Review of a minibinder against an Xre/MbcA/ParS-like antitoxin domain

The target was an antitoxin Xre/MbcA/ParS-like toxin-binding domain-containing protein from Alphaproteobacteria: MTSGQFSQNPRATEVALKAYRNIADNWALPARQAAALADMSPGKWRGARRPNYRGRINVDQMLRLSALIGIYRSLELYFNTPIARSWILLPNQGPLFLGAKPLDVMIADGLPALLTTRQYLDNCLDGQ

The starting design was a 91-residue minibinder: SKKEVEKVVKKYYKKFKKAKKKNKKKARKILRKAFKYVDKNMSEEDALEAQIAFIEMTSKDSKDDKDEKSPFPSPSKQERYFKLILKVLKE

Predicted starting complex, target first:
């Protein structure tokens, strides 16, 4: 199983949520934006960010977390820590973002933007 | 198999160590190829373990990354990524 695509078993859900809690902290995401990025209400995210959360997430949410984990890893492999952690919050002139913040594009366009961003970053890494 | 994946990652690591002193761009490319390989070939269980270990390692990396002249991770940080993958594969 690749790191970019989780199976739908409960262990994979637990791992994805643990990962996203750390990712949201590392990117310093405000709670509302972290929730929106994962397609969660603020209330659901308040529950899900707790380490003892045992609720379910749907397939779209799981796919979003999987894509975000891949994006996080690609950024850490490609950039030093300051740049990797700020990348999603800074206006980006690249073809996917056209001056917008990647975070804003991902929240607005949802899973398709997450998947496209992940592929874009993977291609940039291959082009090196 | 897990041992076969480990052997391939060790080959990438040897190439990385040769390159890191002479050609930093090549070393970065070798690291990324190794991670692409593990994405395709690591078991689901090992992949989950590696994902958590990677995030935990990088979460502990503070602003202590002192190579502010380079936008890329330092060679020593890249070597830690290799060692992390190999540790997961040896367990």
């Amino acid at each position: 199983m690749t790191s970019g695509q989780f199976s739908q078993n409960p262990r994979a859900t637990e791992v994805a949520l643990k990962a996203y809690r750390n990712i949201a902290d590392n990117w310093a995401l405000p709670a509302r934006q972290a929730a929106a990025l994962a397609d969660m209400s603020p209330g659901k995210w308040r529950g899900a960010r707790r380490p003892n959360y045992r609720g379910r997430i749907n397939v779209d949410q799981m796919l979003r977390l999987s894509a975000l984990i891949g994006i996080y890893r690609s950024l850490e492999l490609y950039f030093n820590t300051p740049i990797a952690r700020s990348w999603i919050l800074l206006p980006n002139q690249g073809p996917l973002f056209l001056g917008a913040k990647p975070l804003d594009v991902m929240i607005a366009d949802g899973l398709p933007a997450l998947l496209t961003t992940r592929q874009y970053l993977d291609n940039c890494l291959d082009g090196q | 198999s897990k041992k076969e994946v480990e052997k391939v990652v060790k080959k990438y690591y040897k190439k990385f160590k040769k390159a890191k002193k002479k050609n930093k761009k090549k070393a970065r490319k070798i690291l990324r190829k190794a991670f692409k390989y593990v994405d395709k070939n690591m078991s689901e269980e090992d992949a989950l373990e590696a994902q958590i270990a990677f995030i935990e390692m990088t979460s502990k990396d503070s602003k202590d990354d002192k190579d502010e002249k380079s936008p890329f991770p330092s060679p020593s940080k890249q070597e830690r990524y290799f060692k992390l993958i190999l540790k997961v594969l040896k367990e």

Binder helix 3 lay across a largely helical site that included target V15, A19, I23, I69 and Y72. Helix 2 met target R73, L77 and the C-terminal residues L125 to Q128, while a loop and helix 4 ran beside target E76 to T81. All structures, gains, losses and ties here were computed, not measured. Each candidate carried one or two swaps in the binder and was compared with the parent sequence, the best design up to that point.

Taken together, I52L and K66Y appeared to improve predicted binding. In helix 3, leucine kept the isoleucine's contacts with target V15 and K18 and also reached A19. In the loop, tyrosine lay against target N80 and P82, where lysine had made no lasting contact. Binder E49 also gained a salt bridge to target R11. Either swap could have supplied the benefit, and both entered the parent sequence.

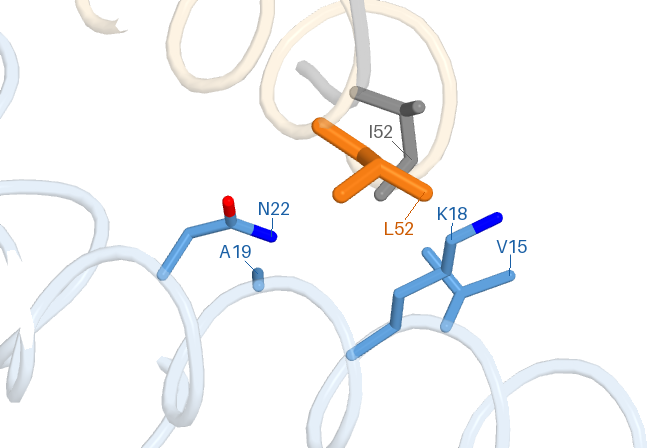
I52L beside target V15, K18, A19 and N22, with the old side chain gray, the new one orange and target residues blue. Each close-up shows one of several predicted models, with close polar atoms joined by dashes; a bond that most other predictions lack is treated as absent in the text.

The predicted outcome of R32F was a more stable complex. This helix 2 arginine had touched target L125 and Q128 and hydrogen-bonded to their backbone. Phenylalanine gave up those bonds but stayed against both residues and added target L77 and Y78. Covering this greasy patch probably outweighed the lost polar contacts, including a salt bridge from binder K77 to target E76. The swap was carried forward.

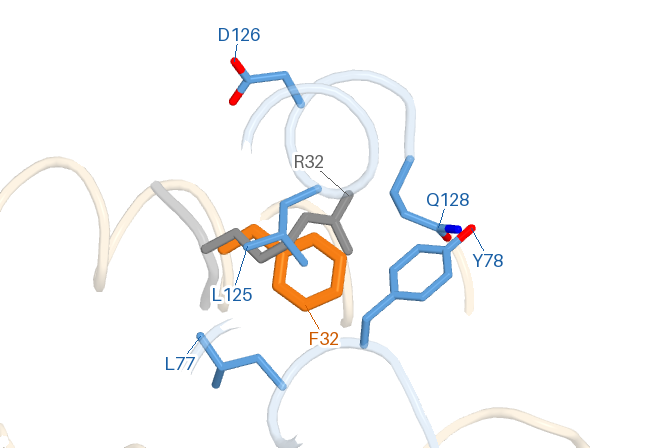
R32F with target L77, Y78, L125, D126 and Q128.

F32K likely disfavored complex formation. Lysine kept target L125 and formed a salt bridge with D126, but let go of L77, Y78 and Q128. Binder K36 lost its own bridge to target D126, so the new charge pair apparently just replaced an existing one while nonpolar cover was sacrificed. The parent sequence kept F32.

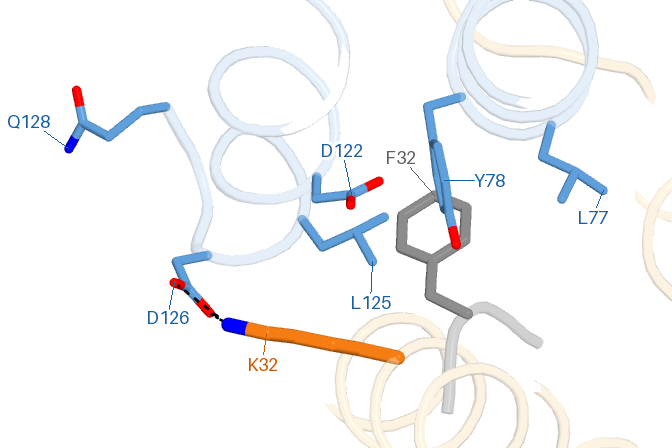
F32K among target L77, Y78, L125, D126 and Q128.

With F54A and D61E, the binder was expected to hold the target less tightly. The helix 3 phenylalanine had rested on target Y72, R73, E76 and L77, and alanine reached none of them. In the loop, where aspartate had no stable partner, glutamate hydrogen-bonded to target T81 but came close to the like charge of E76. Lost packing and repulsion were both plausible causes, and neither swap was kept.

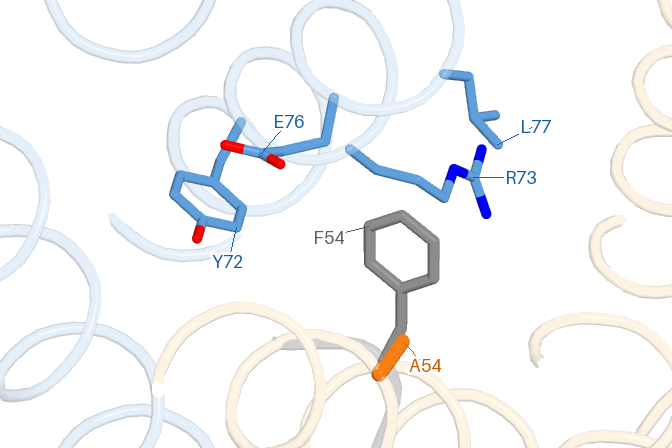
F54A next to target Y72, R73, E76 and L77.

Introduced into this binder, F32I and I55L were a large setback for predicted binding. Isoleucine at 32 retained target L125 and Q128 but fell short of L77 and Y78. In helix 3, I55 had nestled among target A19, N22, I23, I69 and Y72, and leucine lost N22 and I69. Both positions stayed hydrophobic, suggesting that shape mattered too, although the blame could not be divided. The pair was dropped.

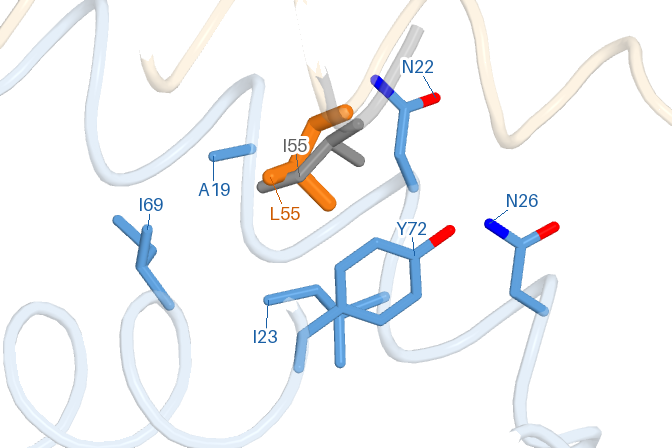
I55L with target A19, N22, I23, I69 and Y72.

As a pair, K25E and I55F appeared to weaken modelled binding. In helix 2, lysine had only grazed target Q128, and glutamate found no regular partner. Phenylalanine at 55 retained only target A19, while binder L52 lost A19 and binder E56 lost its salt bridge to target K18. The ring may have been too bulky to seat in the isoleucine's place. The parent sequence stood.

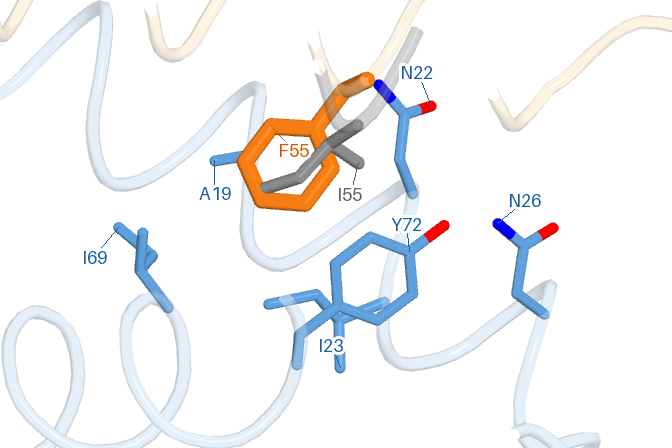
I55F near target A19, N22, I23, I69 and Y72.

The computed outcome of L48F was an essentially unchanged complex. Leucine, early in helix 3, had touched target A12 and V15, and phenylalanine extended this to F6, A16 and I69. There was evidently room for a ring, but the contacts did not explain why it brought no gain. L48 stayed.

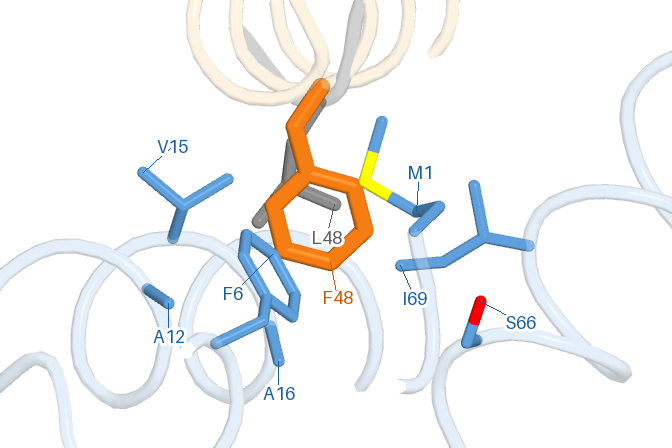
L48F with target F6, A12, V15, A16 and I69.

R28L with K29I likely worked against complex formation. In helix 2, R28 had hydrogen-bonded to target Q128 and K29 had leaned on the same residue. Leucine met target Y78 instead, and isoleucine only brushed L125. Giving up both holds on the polar end of the target chain may have cost more than the new packing returned. Neither swap was adopted.

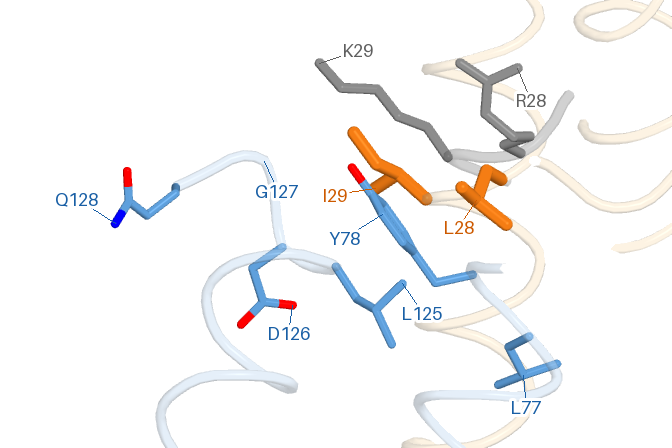
R28L and K29I beside target Y78, L125 and Q128.

With L48M, the binder was predicted to bind much as before. Methionine kept target V15 and traded A12 for F6. Together with the phenylalanine result, this suggested a position tolerant of different sizable nonpolar side chains. The parent sequence retained leucine.

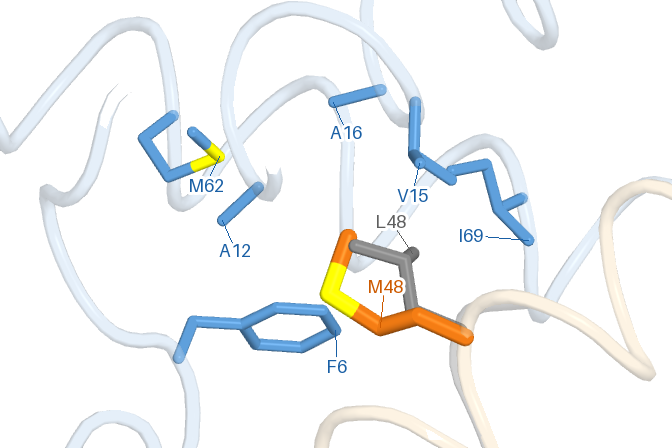
L48M near target F6, A12 and V15.

In this binder, K29D and P73A were a neutral change for predicted binding. Aspartate made only glancing contact with target Q128, where lysine had packed. In the loop, alanine preserved the proline's contacts with target L77, Y78 and F79 and added a backbone hydrogen bond to Y78, plausibly through the amide hydrogen that proline lacks. Gains and losses may have cancelled, and the pair was not retained.

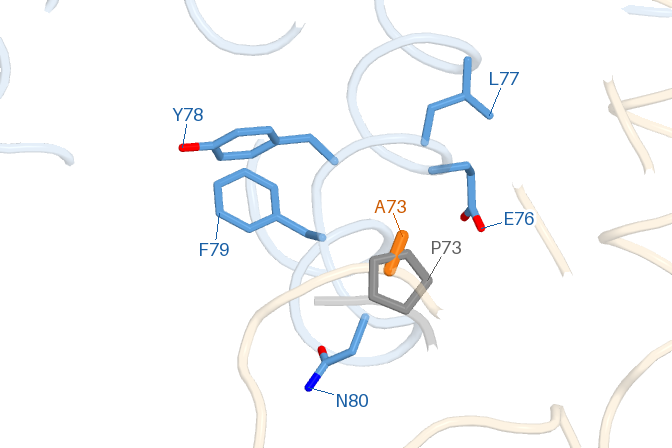
P73A alongside target L77, Y78, F79 and N80.

Taken on its own, R28M appeared binding-neutral in the models. Methionine exchanged the hydrogen bond to target Q128 for packing against Y78 and L125. Meanwhile binder F32 moved from target L77 and Y78 to D122 and D126, and binder K36 lost its salt bridge. Contacts seemed to be redistributed with no net benefit, so R28 remained.

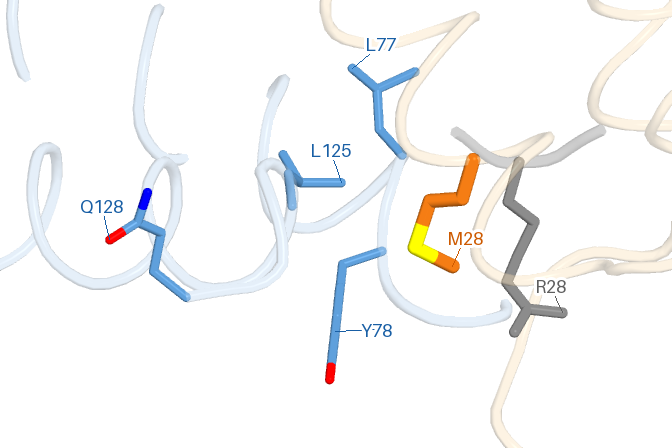
R28M with target L77, Y78, L125 and Q128.

The predicted outcome of E49H and T58L was a strongly destabilized complex. In helix 3, E49 had paired with target R11, while T58 had hydrogen-bonded to target Y72 and, through its backbone, to R85. Histidine lacks the negative charge, and leucine replaces a small hydroxyl-bearing side chain with greasy bulk. The candidate could not be placed reliably on the target, so these explanations remained conjecture. It was set aside.

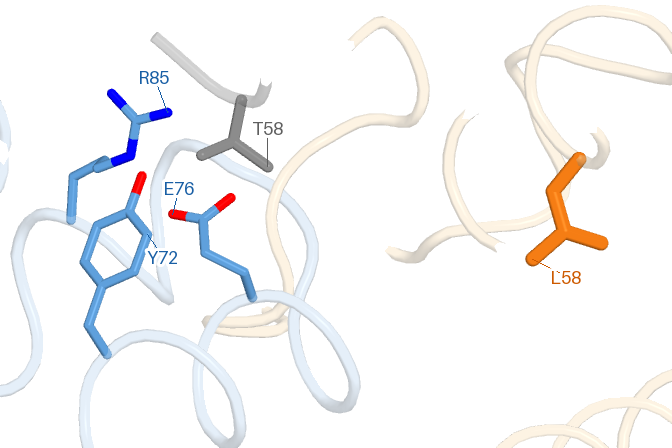
T58L by target Y72, E76 and R85, with the variant overlaid on the earlier design's pose.

E45Q with I55W likely disfavored complex formation by a wide margin. In helix 3, E45 had scarcely reached target N9, and glutamine had no persistent contact. Tryptophan kept target A19 and Y72 but lost N22, I23 and I69. Binder Q51, L52 and S59 also lost their holds on target I69, A19 and N26, respectively, as though the large ring had displaced the helix. That made I55W the likelier culprit, though it was not tested alone. Both swaps were discarded.

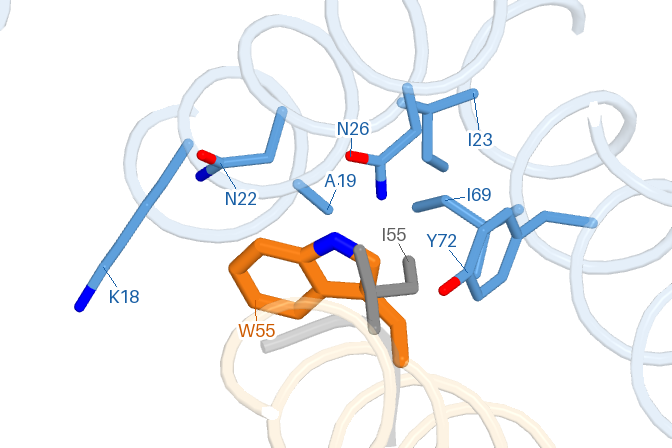
I55W among target A19, N22, I23, N26, I69 and Y72.

With K15R and Q51F, the binder was expected to bind far less avidly. K15, in helix 1, had made no sustained target contact, whereas Q51, in helix 3, had sat against target I69. A rigid ring might have crowded that spot, but the modelled binding mode was too uncertain to show it or to clear K15R. The parent sequence was left alone.

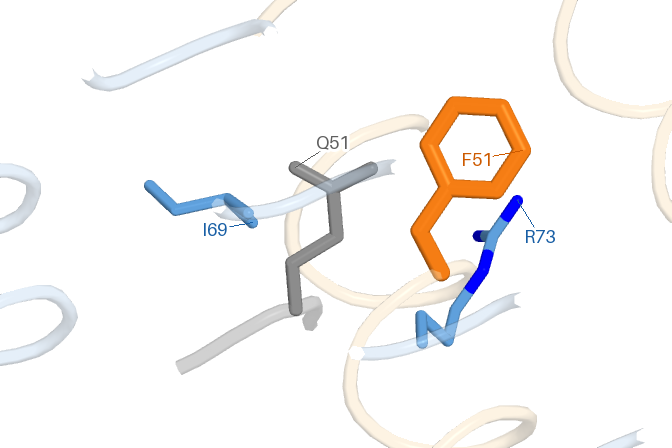
Q51F near target I69 and R73, with the variant superimposed on the earlier design's pose.

Introduced together, R28Q and F35W made little difference to predicted binding. Glutamine left target Q128, hydrogen-bonded to the backbone of L77 and Y78, and touched Y78 and L125. Further along helix 2, tryptophan covered target R73 and L77 just as phenylalanine had. Binder F32 again slid off target L77 and Y78, perhaps offsetting the new bonds. The swaps were not carried forward.

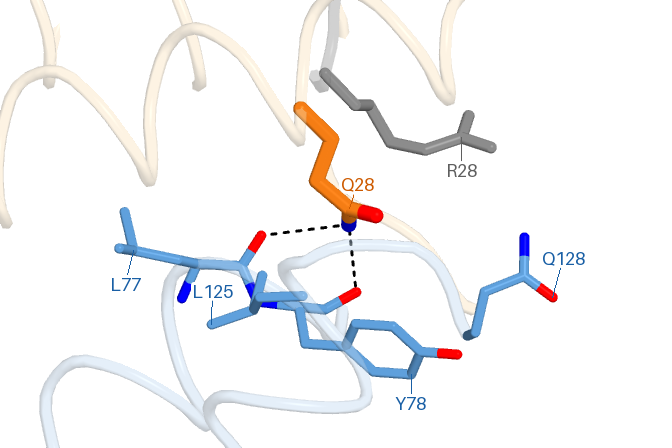
R28Q with target L77, Y78, L125 and Q128.

Taken together, P71V and F72N appeared neutral for computed binding. In the loop, valine kept the proline's backbone hydrogen bond with target N80 and added packing on F79 and I83. Asparagine replaced the ring's contact with target Y78 by a hydrogen bond to that residue's backbone, and its own backbone bonded to target N80. Binder F32 lost target L77 and Y78 here too, while binder R28 picked up Y78. These exchanges seemed to balance, and the parent sequence was unchanged.

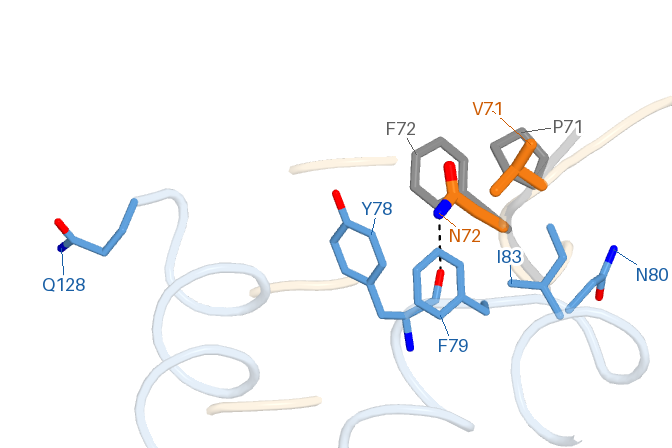
P71V and F72N beside target Y78, F79, N80 and I83.

The best design overall carried R32F, I52L and K66Y. It was predicted to bind far better than the start, with a confidently modelled interface, although Y66 was not among its steady target contacts. Its sequence was: SKKEVEKVVKKYYKKFKKAKKKNKKKARKILFKAFKYVDKNMSEEDALEAQLAFIEMTSKDSKDDYDEKSPFPSPSKQERYFKLILKVLKE

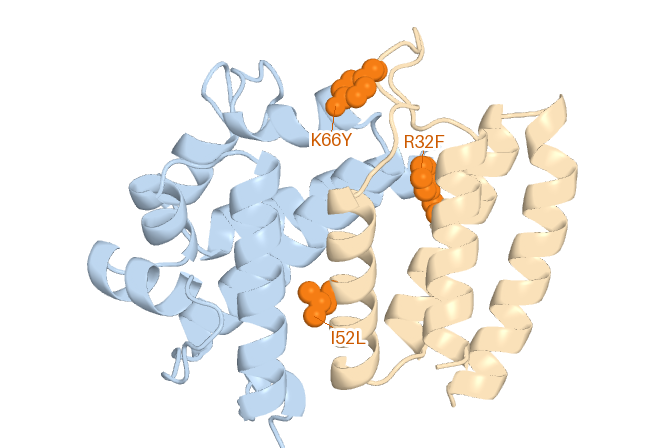
The final complex, with the target pale blue, the binder pale orange and side chains that differ from the start as orange spheres.

The predictions favored a closely fitted binder helix 3, with L52 over target V15 and A19, the aromatic F54 across target Y72 to L77, and I55 between target A19, I23, I69 and Y72. Every candidate with leucine, phenylalanine or tryptophan at 55 fared worse, though each carried a second swap. On helix 2, they favored phenylalanine at 32 over arginine or lysine, probably to cover the patch around target L77, Y78 and L125. This was the only gain isolated to one swap.

The models also supported keeping the polar partners, binder E49 for target R11 and binder T58 for target Y72, along with Q51, although this evidence came from paired swaps with unreliable poses. Binder positions 35, 48 and 71 to 73 tolerated the changes tried without improving, and position 28 accepted methionine. The changes to avoid, on these predictions, were added bulk at 51, 55 or 58, removing the ring at 54 while extending an acid toward target E76, and making both 28 and 29 hydrophobic.